# Side-chain preferences at a cupin–minibinder interface

A methionine, long, flexible and apolar, lay on a strand of the target, a cupin, among prolines, threonines and aromatic residues. A helical minibinder of 66 residues was modelled against these strands and their neighbouring loops. All structures and outcomes were computed rather than measured, with each effect judged by how a predicted interface scored.

Target sequence: MILSFAQMEETPMPQFKGGEKTTFAKMYTDAHNRIMRSRLEPGASIGLHTHEGNSEAVYILSGTGKALYDGGEERLQPGDCHYCPEGHSHSIVNDGTEDLVFFAVVPQHN

Starting binder: SKYEYRYNYLKDLFNRAEDYFKKNGYYEYFKKTYMKIIKKLKKEEEVSENDYLQMEFILEGFLGLQ

Structure prediction before any mutation:
Amino acid sequence: MILSFAQMEETPMPQFKGGEKTTFAKMYTDAHNRIMRSRLEPGASIGLHTHEGNSEAVYILSGTGKALYDGGEERLQPGDCHYCPEGHSHSIVNDGTEDLVFFAVVPQHN
Amino acid sequence: SKYEYRYNYLKDLFNRAEDYFKKNGYYEYFKKTYMKIIKKLKKEEEVSENDYLQMEFILEGFLGLQ
């Protein structure tokens, strides 16, 4: 099957996971995966959270930002794949002036 | 029933999250989407798994339940 993000409408997720401002997401969810194309407006963040029973891979498409990951800080740029394994914590922050756009998948570990 | 469980659960989530949505300026958007789903659940009409799970995800994310 093809997931056409171009044909999806964005869902606003303000202060998601306790973050700042709004994350906008185009997503498909089933029992096994959540598959997303998301953007963070400038200054927005997805709050720090822990993955339990799942994990997350985040591939940066455009813009720059940072990830908080297990007490550390990592810069994000296009072409980077930020991976949060099961049992670890992360947040995604757009500390820049342009939209931070990424692809993400959250597989369920059943 | 699966409809009754999902109806009661989603309703509880929305009621708990409602004040956060009002504060954020997206209340009418979320309420409209929520109402479409909850009405179908109440009538035991088909709701796509994707639509239900997305609303559940958004609401749980606001409440910190994930």

The binder began with its third helix across target Met27 and its first two helices reaching target Pro14. Each step mutated the binder and was compared with the parent sequence, meaning the best design up to that point.

## 1. p.Asn24Ile

The mutation p.Asn24Ile ranked better and was carried forward. In the first helix, asparagine had rested on target Pro14 and hydrogen-bonded to target Gln15. Isoleucine kept only the proline contact, suggesting that an apolar partner for that ring mattered more than the bond. Elsewhere, binder Tyr26 gained a hydrogen bond to target Thr22, and binder Phe57 reached target Met13.

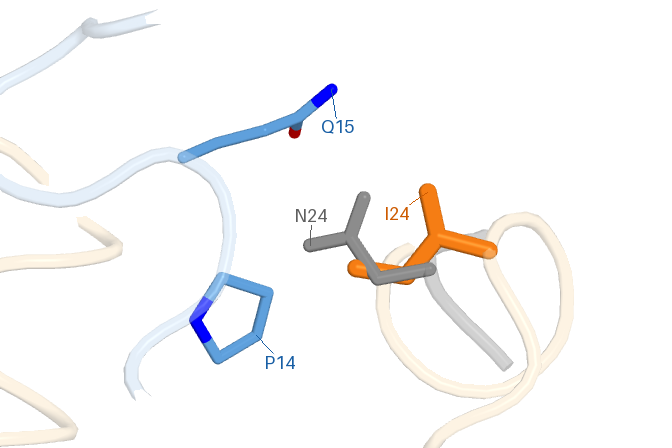
Binder p.Asn24Ile, with the old side chain gray, the new one orange, and target Pro14 and Gln15 blue. Only one of the repeated predictions is pictured each time, with dashes for its possible hydrogen bonds; the discussion ignores those that don't recur across predictions.

## 2. p.Phe57Glu

The p.Phe57Glu variant was a poorer predicted binder and was dropped. From the third helix, phenylalanine had lain against target Met13, Phe16, Met27 and Arg34. The variant could not be placed reliably. Although glutamate can pair with arginine, its charge probably suited this largely apolar patch badly.

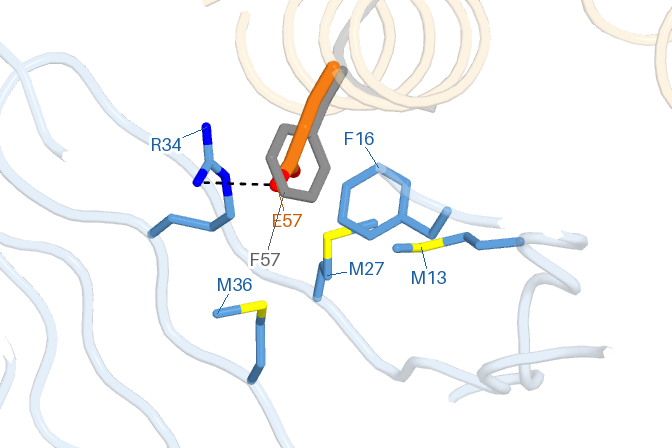
Binder p.Phe57Glu among target Met13, Phe16, Met27, Arg34 and Met36.

## 3. p.Phe30Ile/p.Gln54Asn/p.Phe62Val

Together, p.Phe30Ile/p.Gln54Asn/p.Phe62Val ranked far better and gave the new parent sequence. In the third helix, Asn54 kept glutamine's contact with target Met27 and added hydrogen bonds to that residue's backbone and to target Thr29. Binder Val62 sat on target Met13 and Pro14, whereas phenylalanine had met Pro14 and Gln15. In the second helix, Ile30 gave up target Pro12 and Pro14 and only grazed Thr11.

Binder Tyr20, Tyr26 and Phe57 also gained target Gln15, Phe24 and Met36, respectively, though some contacts disappeared, including the bond to target Thr22. Smaller side chains may have let the helices settle differently, but no single mutation could be credited.

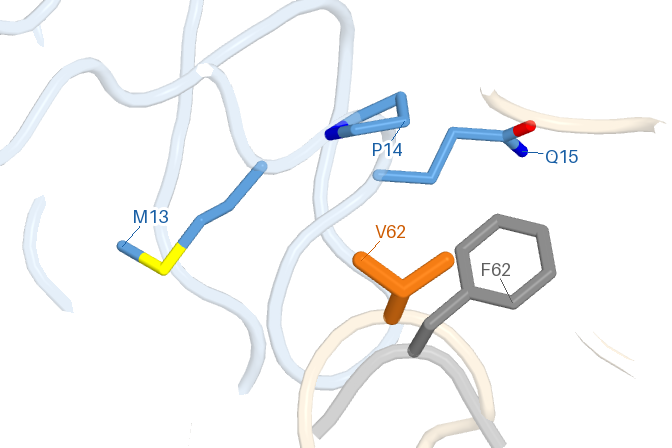
Binder p.Phe62Val beside target Met13, Pro14 and Gln15.

## 4. p.Asn50His/p.Asn54Tyr/p.Gln66Phe

The combination p.Asn50His/p.Asn54Tyr/p.Gln66Phe was predicted to impair binding greatly and was discarded. In the third helix, His50 still touched target Tyr28 but lost the hydrogen bond to the Thr29 backbone. Binder Tyr54 bonded to target Thr11 instead of Met27 and Thr29. At the binder's tail, Phe66 met target Phe16 and Lys17, abandoning His49 and a bond to the Thr50 backbone. Losing the asparagines' bonds along the strand was a plausible cause.

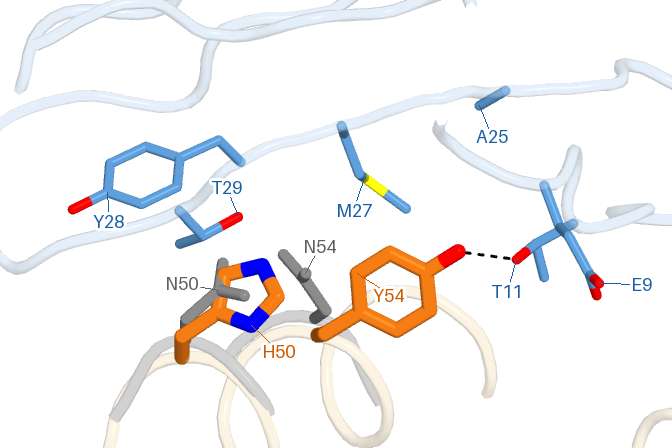
Binder p.Asn50His/p.Asn54Tyr near target Thr11, Met27, Tyr28 and Thr29.

## 5. p.Phe57Met/p.Ile58Ser/p.Gly61Ile

With p.Phe57Met/p.Ile58Ser/p.Gly61Ile, the design was far inferior by the score, and the parent sequence stood. Binder Phe57 and Ile58 had together covered target Met13, Met27 and Met36, while binder Gly61 shared a backbone hydrogen bond with target Lys17. No dependable arrangement emerged, so reduced apolar cover and crowding at the glycine site remained conjectures.

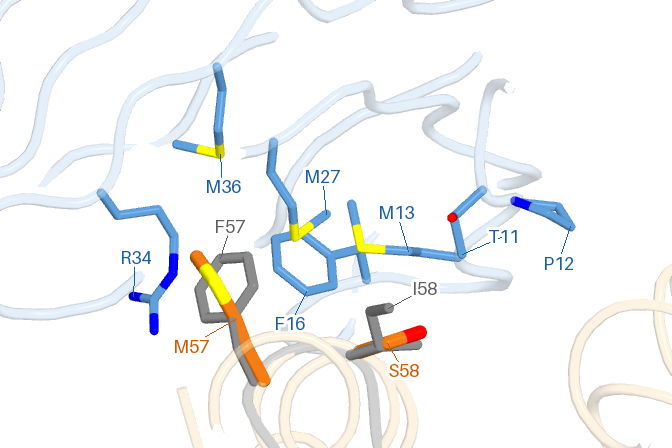
Binder p.Phe57Met/p.Ile58Ser, laid onto the earlier design's pose, with target Met13, Phe16, Met27 and Met36.

## 6. p.Ile24Tyr/p.Asn54Leu/p.Gly61Leu

The p.Ile24Tyr/p.Asn54Leu/p.Gly61Leu variant ranked far worse and was set aside. Its position on the target was uncertain. Tyrosine added bulk where isoleucine had met target Pro14, binder Leu54 could not form asparagine's side-chain hydrogen bonds, and binder Leu61 may have obstructed the approach to target Lys17. Any of these could have contributed.

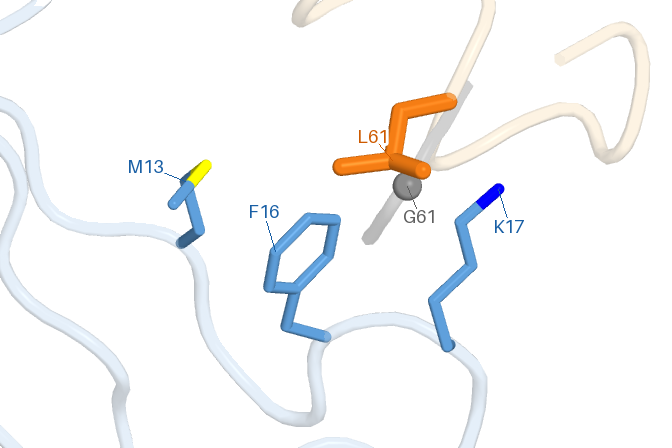
Binder p.Gly61Leu with target Met13, Phe16 and Lys17.

## 7. p.Ile24Val/p.Leu53Ala/p.Phe57Thr

The mutations p.Ile24Val/p.Leu53Ala/p.Phe57Thr were predicted to destabilize the complex greatly and were not kept. Binder Val24 stayed on target Pro14, and Ala53, in the third helix, retained target Thr29 but lost Asp30. Binder Thr57 hydrogen-bonded to target Arg34 and still met Phe16, yet no longer reached Met27 or Met36. Uncovering those methionines was a likely cost, though this step did not isolate it.

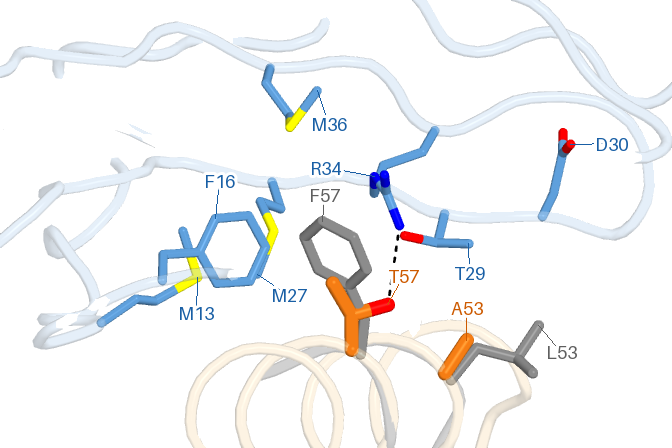
Binder p.Leu53Ala/p.Phe57Thr facing target Phe16, Met27, Thr29, Asp30, Arg34 and Met36.

## 8. p.Ile30Gln/p.Asn50Ile/p.Ile58Leu

A far poorer predicted binder came from p.Ile30Gln/p.Asn50Ile/p.Ile58Leu, leaving the parent sequence unchanged. Binder Ile30 had scarcely met the target, whereas binder Asn50 had bonded to the target Thr29 backbone, which an isoleucine side chain cannot do. Leucine at position 58 altered the branching next to target Thr11, Met13 and Met27. With no trustworthy model of the complex, the cause stayed unresolved.

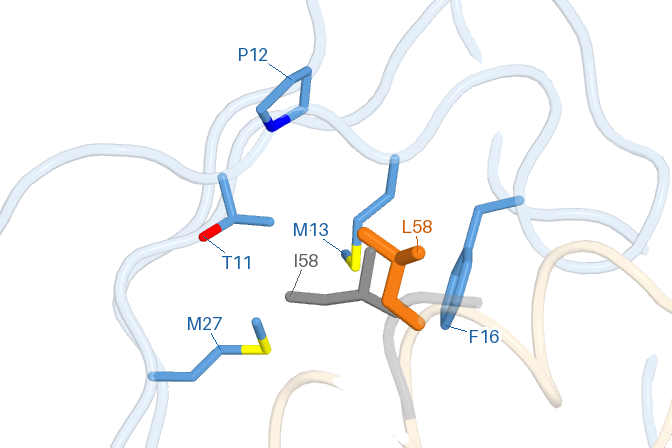
Binder p.Ile58Leu near target Thr11, Met13 and Met27.

## 9. p.Ile24Ala

The mutation p.Ile24Ala was predicted to improve binding and entered the parent sequence. Alanine touched target Pro14 as isoleucine had, while binder Gln66 lost its hydrogen bond to the target Thr50 backbone. These contacts did not explain the gain, although a methyl group appeared sufficient beside the proline.

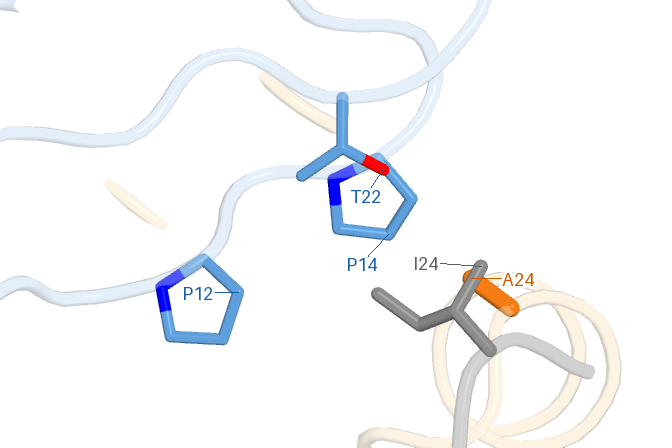
Binder p.Ile24Ala beside target Pro12, Pro14 and Thr22.

## 10. p.Ile58Trp

By the score, p.Ile58Trp was inferior, and it was rejected. Tryptophan kept target Thr11 and Met13, added packing and a backbone hydrogen bond at Pro12, and lost Met27. Binder Tyr29 also lost its packing against target Thr11. The large indole may have fitted poorly in a space suited to a compact side chain.

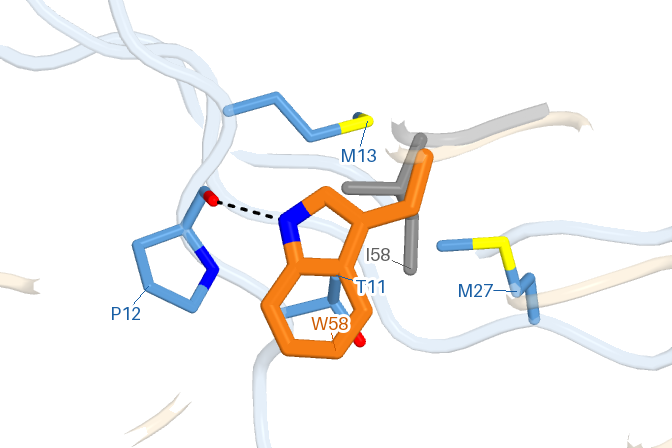
Binder p.Ile58Trp among target Thr11, Pro12, Met13 and Met27.

## 11. p.Gln66Ala

The p.Gln66Ala variant ranked about the same and was not adopted. Before and after, the binder's terminal residue hydrogen-bonded to target Lys17 through its own backbone, which probably made the glutamine side chain dispensable.

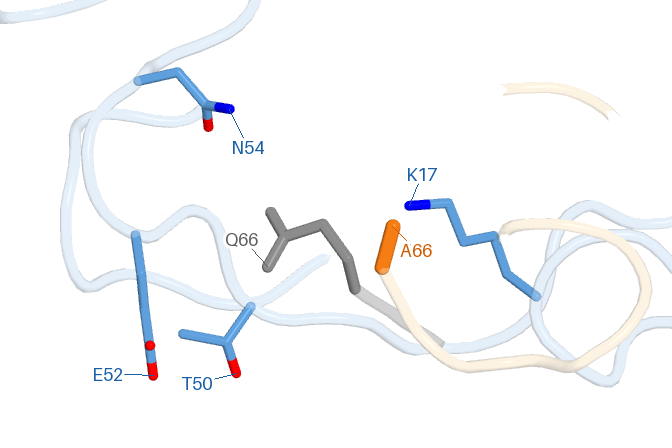
Binder p.Gln66Ala with target Lys17, Thr50 and Glu52.

## 12. p.Phe57His/p.Val62Glu/p.Gly64Gln

Combining p.Phe57His/p.Val62Glu/p.Gly64Gln gave a far poorer predicted binder, which was dropped. Binder His57, like threonine earlier, bonded to target Arg34 but lost Met27 and Met36. Binder Glu62 kept target Pro14 and lost Met13, while Gln64, in the binder's tail, lay against target Lys17 and Gly18. The added contacts apparently could not compensate for reduced apolar cover over the methionines.

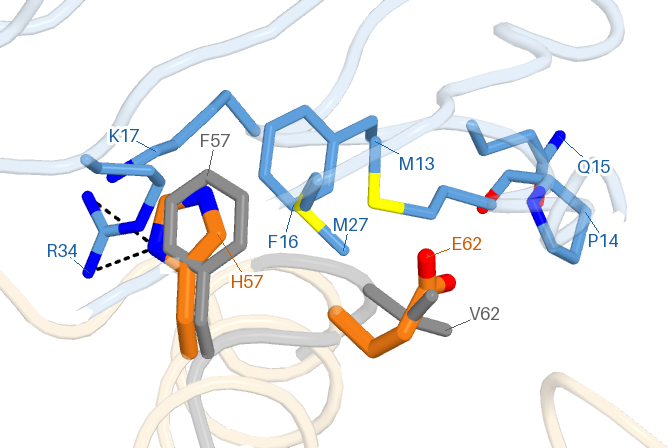
Binder p.Phe57His/p.Val62Glu facing target Met13, Pro14, Phe16, Met27 and Arg34.

## 13. p.Asn50Phe/p.Asn54Trp/p.Val62Trp

The set p.Asn50Phe/p.Asn54Trp/p.Val62Trp ranked far worse, so the parent sequence remained. Large rings replaced both binder asparagines that had bonded to target Met27 and Thr29, along with the valine lying on target Met13 and Pro14. The prediction settled on no convincing placement, but lost hydrogen bonds and crowding were both plausible.

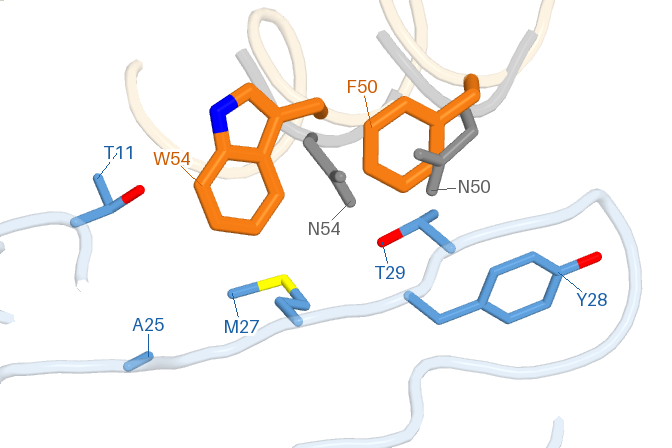
Binder p.Asn50Phe/p.Asn54Trp near target Met27, Tyr28 and Thr29.

## 14. p.Glu49Arg

Predicted binding was essentially unchanged by p.Glu49Arg, which was not retained. In the third helix, glutamate had only brushed target Thr29, whereas arginine lay against target Asp30 and Ala31. A positive charge near the aspartate brought no evident benefit, perhaps because water screened it at the interface's rim.

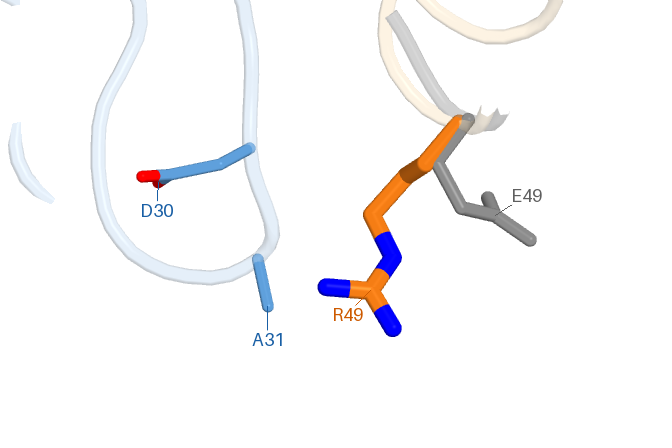
Binder p.Glu49Arg beside target Asp30 and Ala31.

## 15. p.Tyr26Leu

The mutation p.Tyr26Leu was predicted to destabilize the complex and was discarded. From the second helix, tyrosine had touched target Pro12 and Phe24. Leucine kept the former but exchanged the latter for target Pro14. A flat aromatic face may have matched the proline and phenylalanine rings better than a branched chain did.

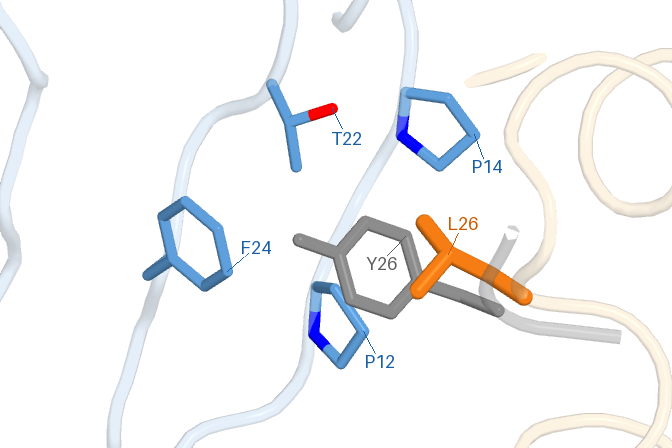
Binder p.Tyr26Leu among target Pro12, Pro14, Thr22 and Phe24.

## 16. p.Tyr20Met

The p.Tyr20Met variant was comparable by the score, and tyrosine stayed. Both side chains reached from the first helix to target Gln15, suggesting that this contact required neither a ring nor a hydroxyl.

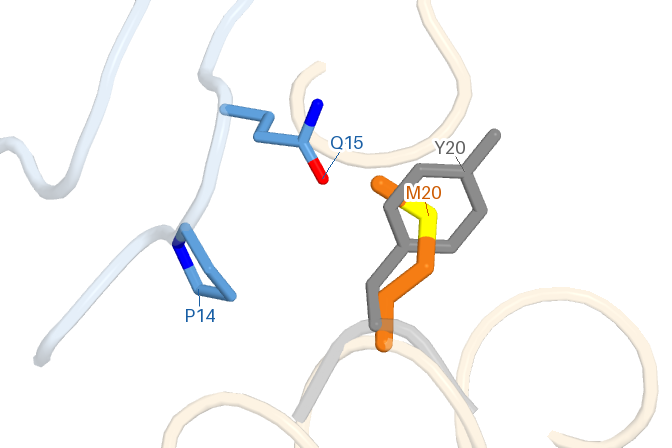
Binder p.Tyr20Met with target Pro14 and Gln15.

## 17. p.Val62Thr

Introducing p.Val62Thr was predicted to impair binding, so valine was kept. Valine had sat against target Met13 and Pro14, while threonine merely skimmed the stretch from Met13 to Phe16. Because the two side chains are similar in shape, the likely cost was replacing a methyl with a hydroxyl on an apolar surface.

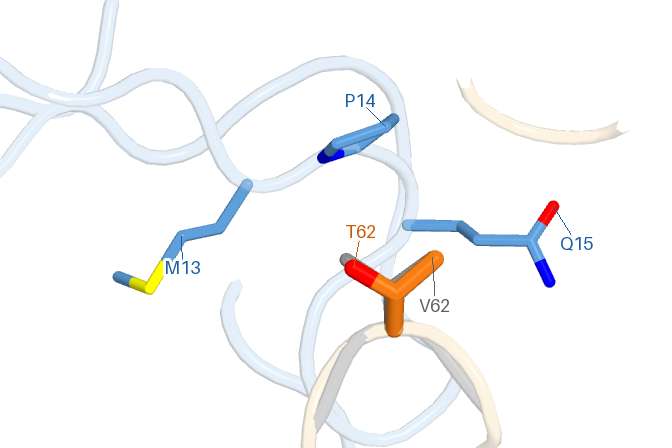
Binder p.Val62Thr near target Met13, Pro14 and Gln15.

## 18. p.Glu49Lys

With p.Glu49Lys, the design ranked about level with the parent sequence and did not replace it. Lysine made only glancing contact with target Thr29 and Ala31. As with arginine, reversing the charge at this peripheral position seemed to matter little.

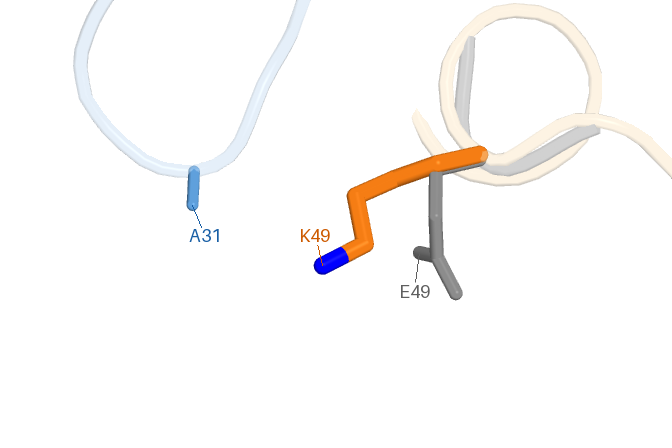
Binder p.Glu49Lys beside target Ala31.

## 19. p.Ile58Thr

The mutation p.Ile58Thr gave a similar predicted binder and was not carried forward. Threonine held target Thr11 and Met13 but lost Met27. Tryptophan had lost that contact too, so its poorer ranking more probably reflected bulk or shape, whereas threonine preserved isoleucine's compact branching near the backbone.

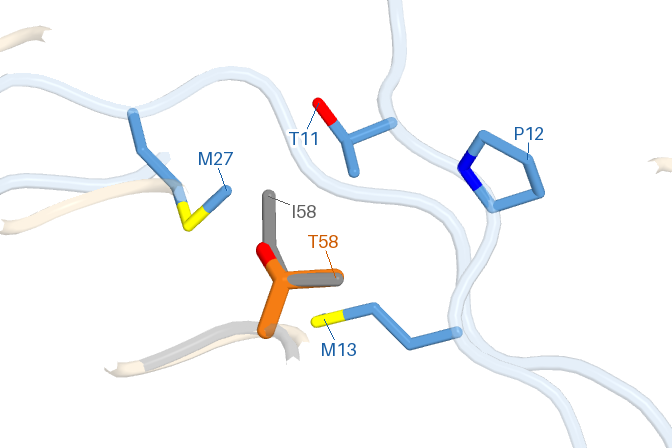
Binder p.Ile58Thr among target Thr11, Pro12, Met13 and Met27.

## The resulting design and what the predictions favored

The best design overall came from step 9 and carried p.Asn24Ala/p.Phe30Ile/p.Gln54Asn/p.Phe62Val. It ranked far better than the start, and its interface was predicted with confidence.

Final binder: SKYEYRYNYLKDLFNRAEDYFKKAGYYEYIKKTYMKIIKKLKKEEEVSENDYLNMEFILEGVLGLQ

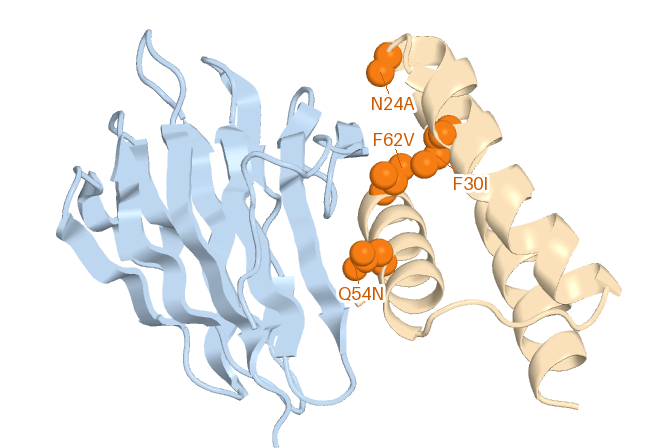
The whole final complex, with the target pale blue, the binder pale orange, and side chains differing from the start as orange spheres.

The predictions favored a third helix that combined apolar cover with short polar side chains. Binder Phe57 spanned target Phe16, Met27, Arg34 and Met36, binder Val62 covered target Met13 and Pro14, and position 58 accepted isoleucine or threonine. Binder Asn50, Asn54 and Gly61 hydrogen-bonded to the target's backbone, although these positions were only ever changed alongside others.

Around the target's prolines, the favored binder residues were a small apolar alanine at 24 and an aromatic tyrosine at 26. Binder positions 20, 49 and 66 tolerated the single mutations tried. The predictions argued against polar replacements at 57 or 62, tryptophan at 58 and leucine at 26, and, on the less direct evidence of combined mutations, against bulky side chains at 50, 54, 61 and 62.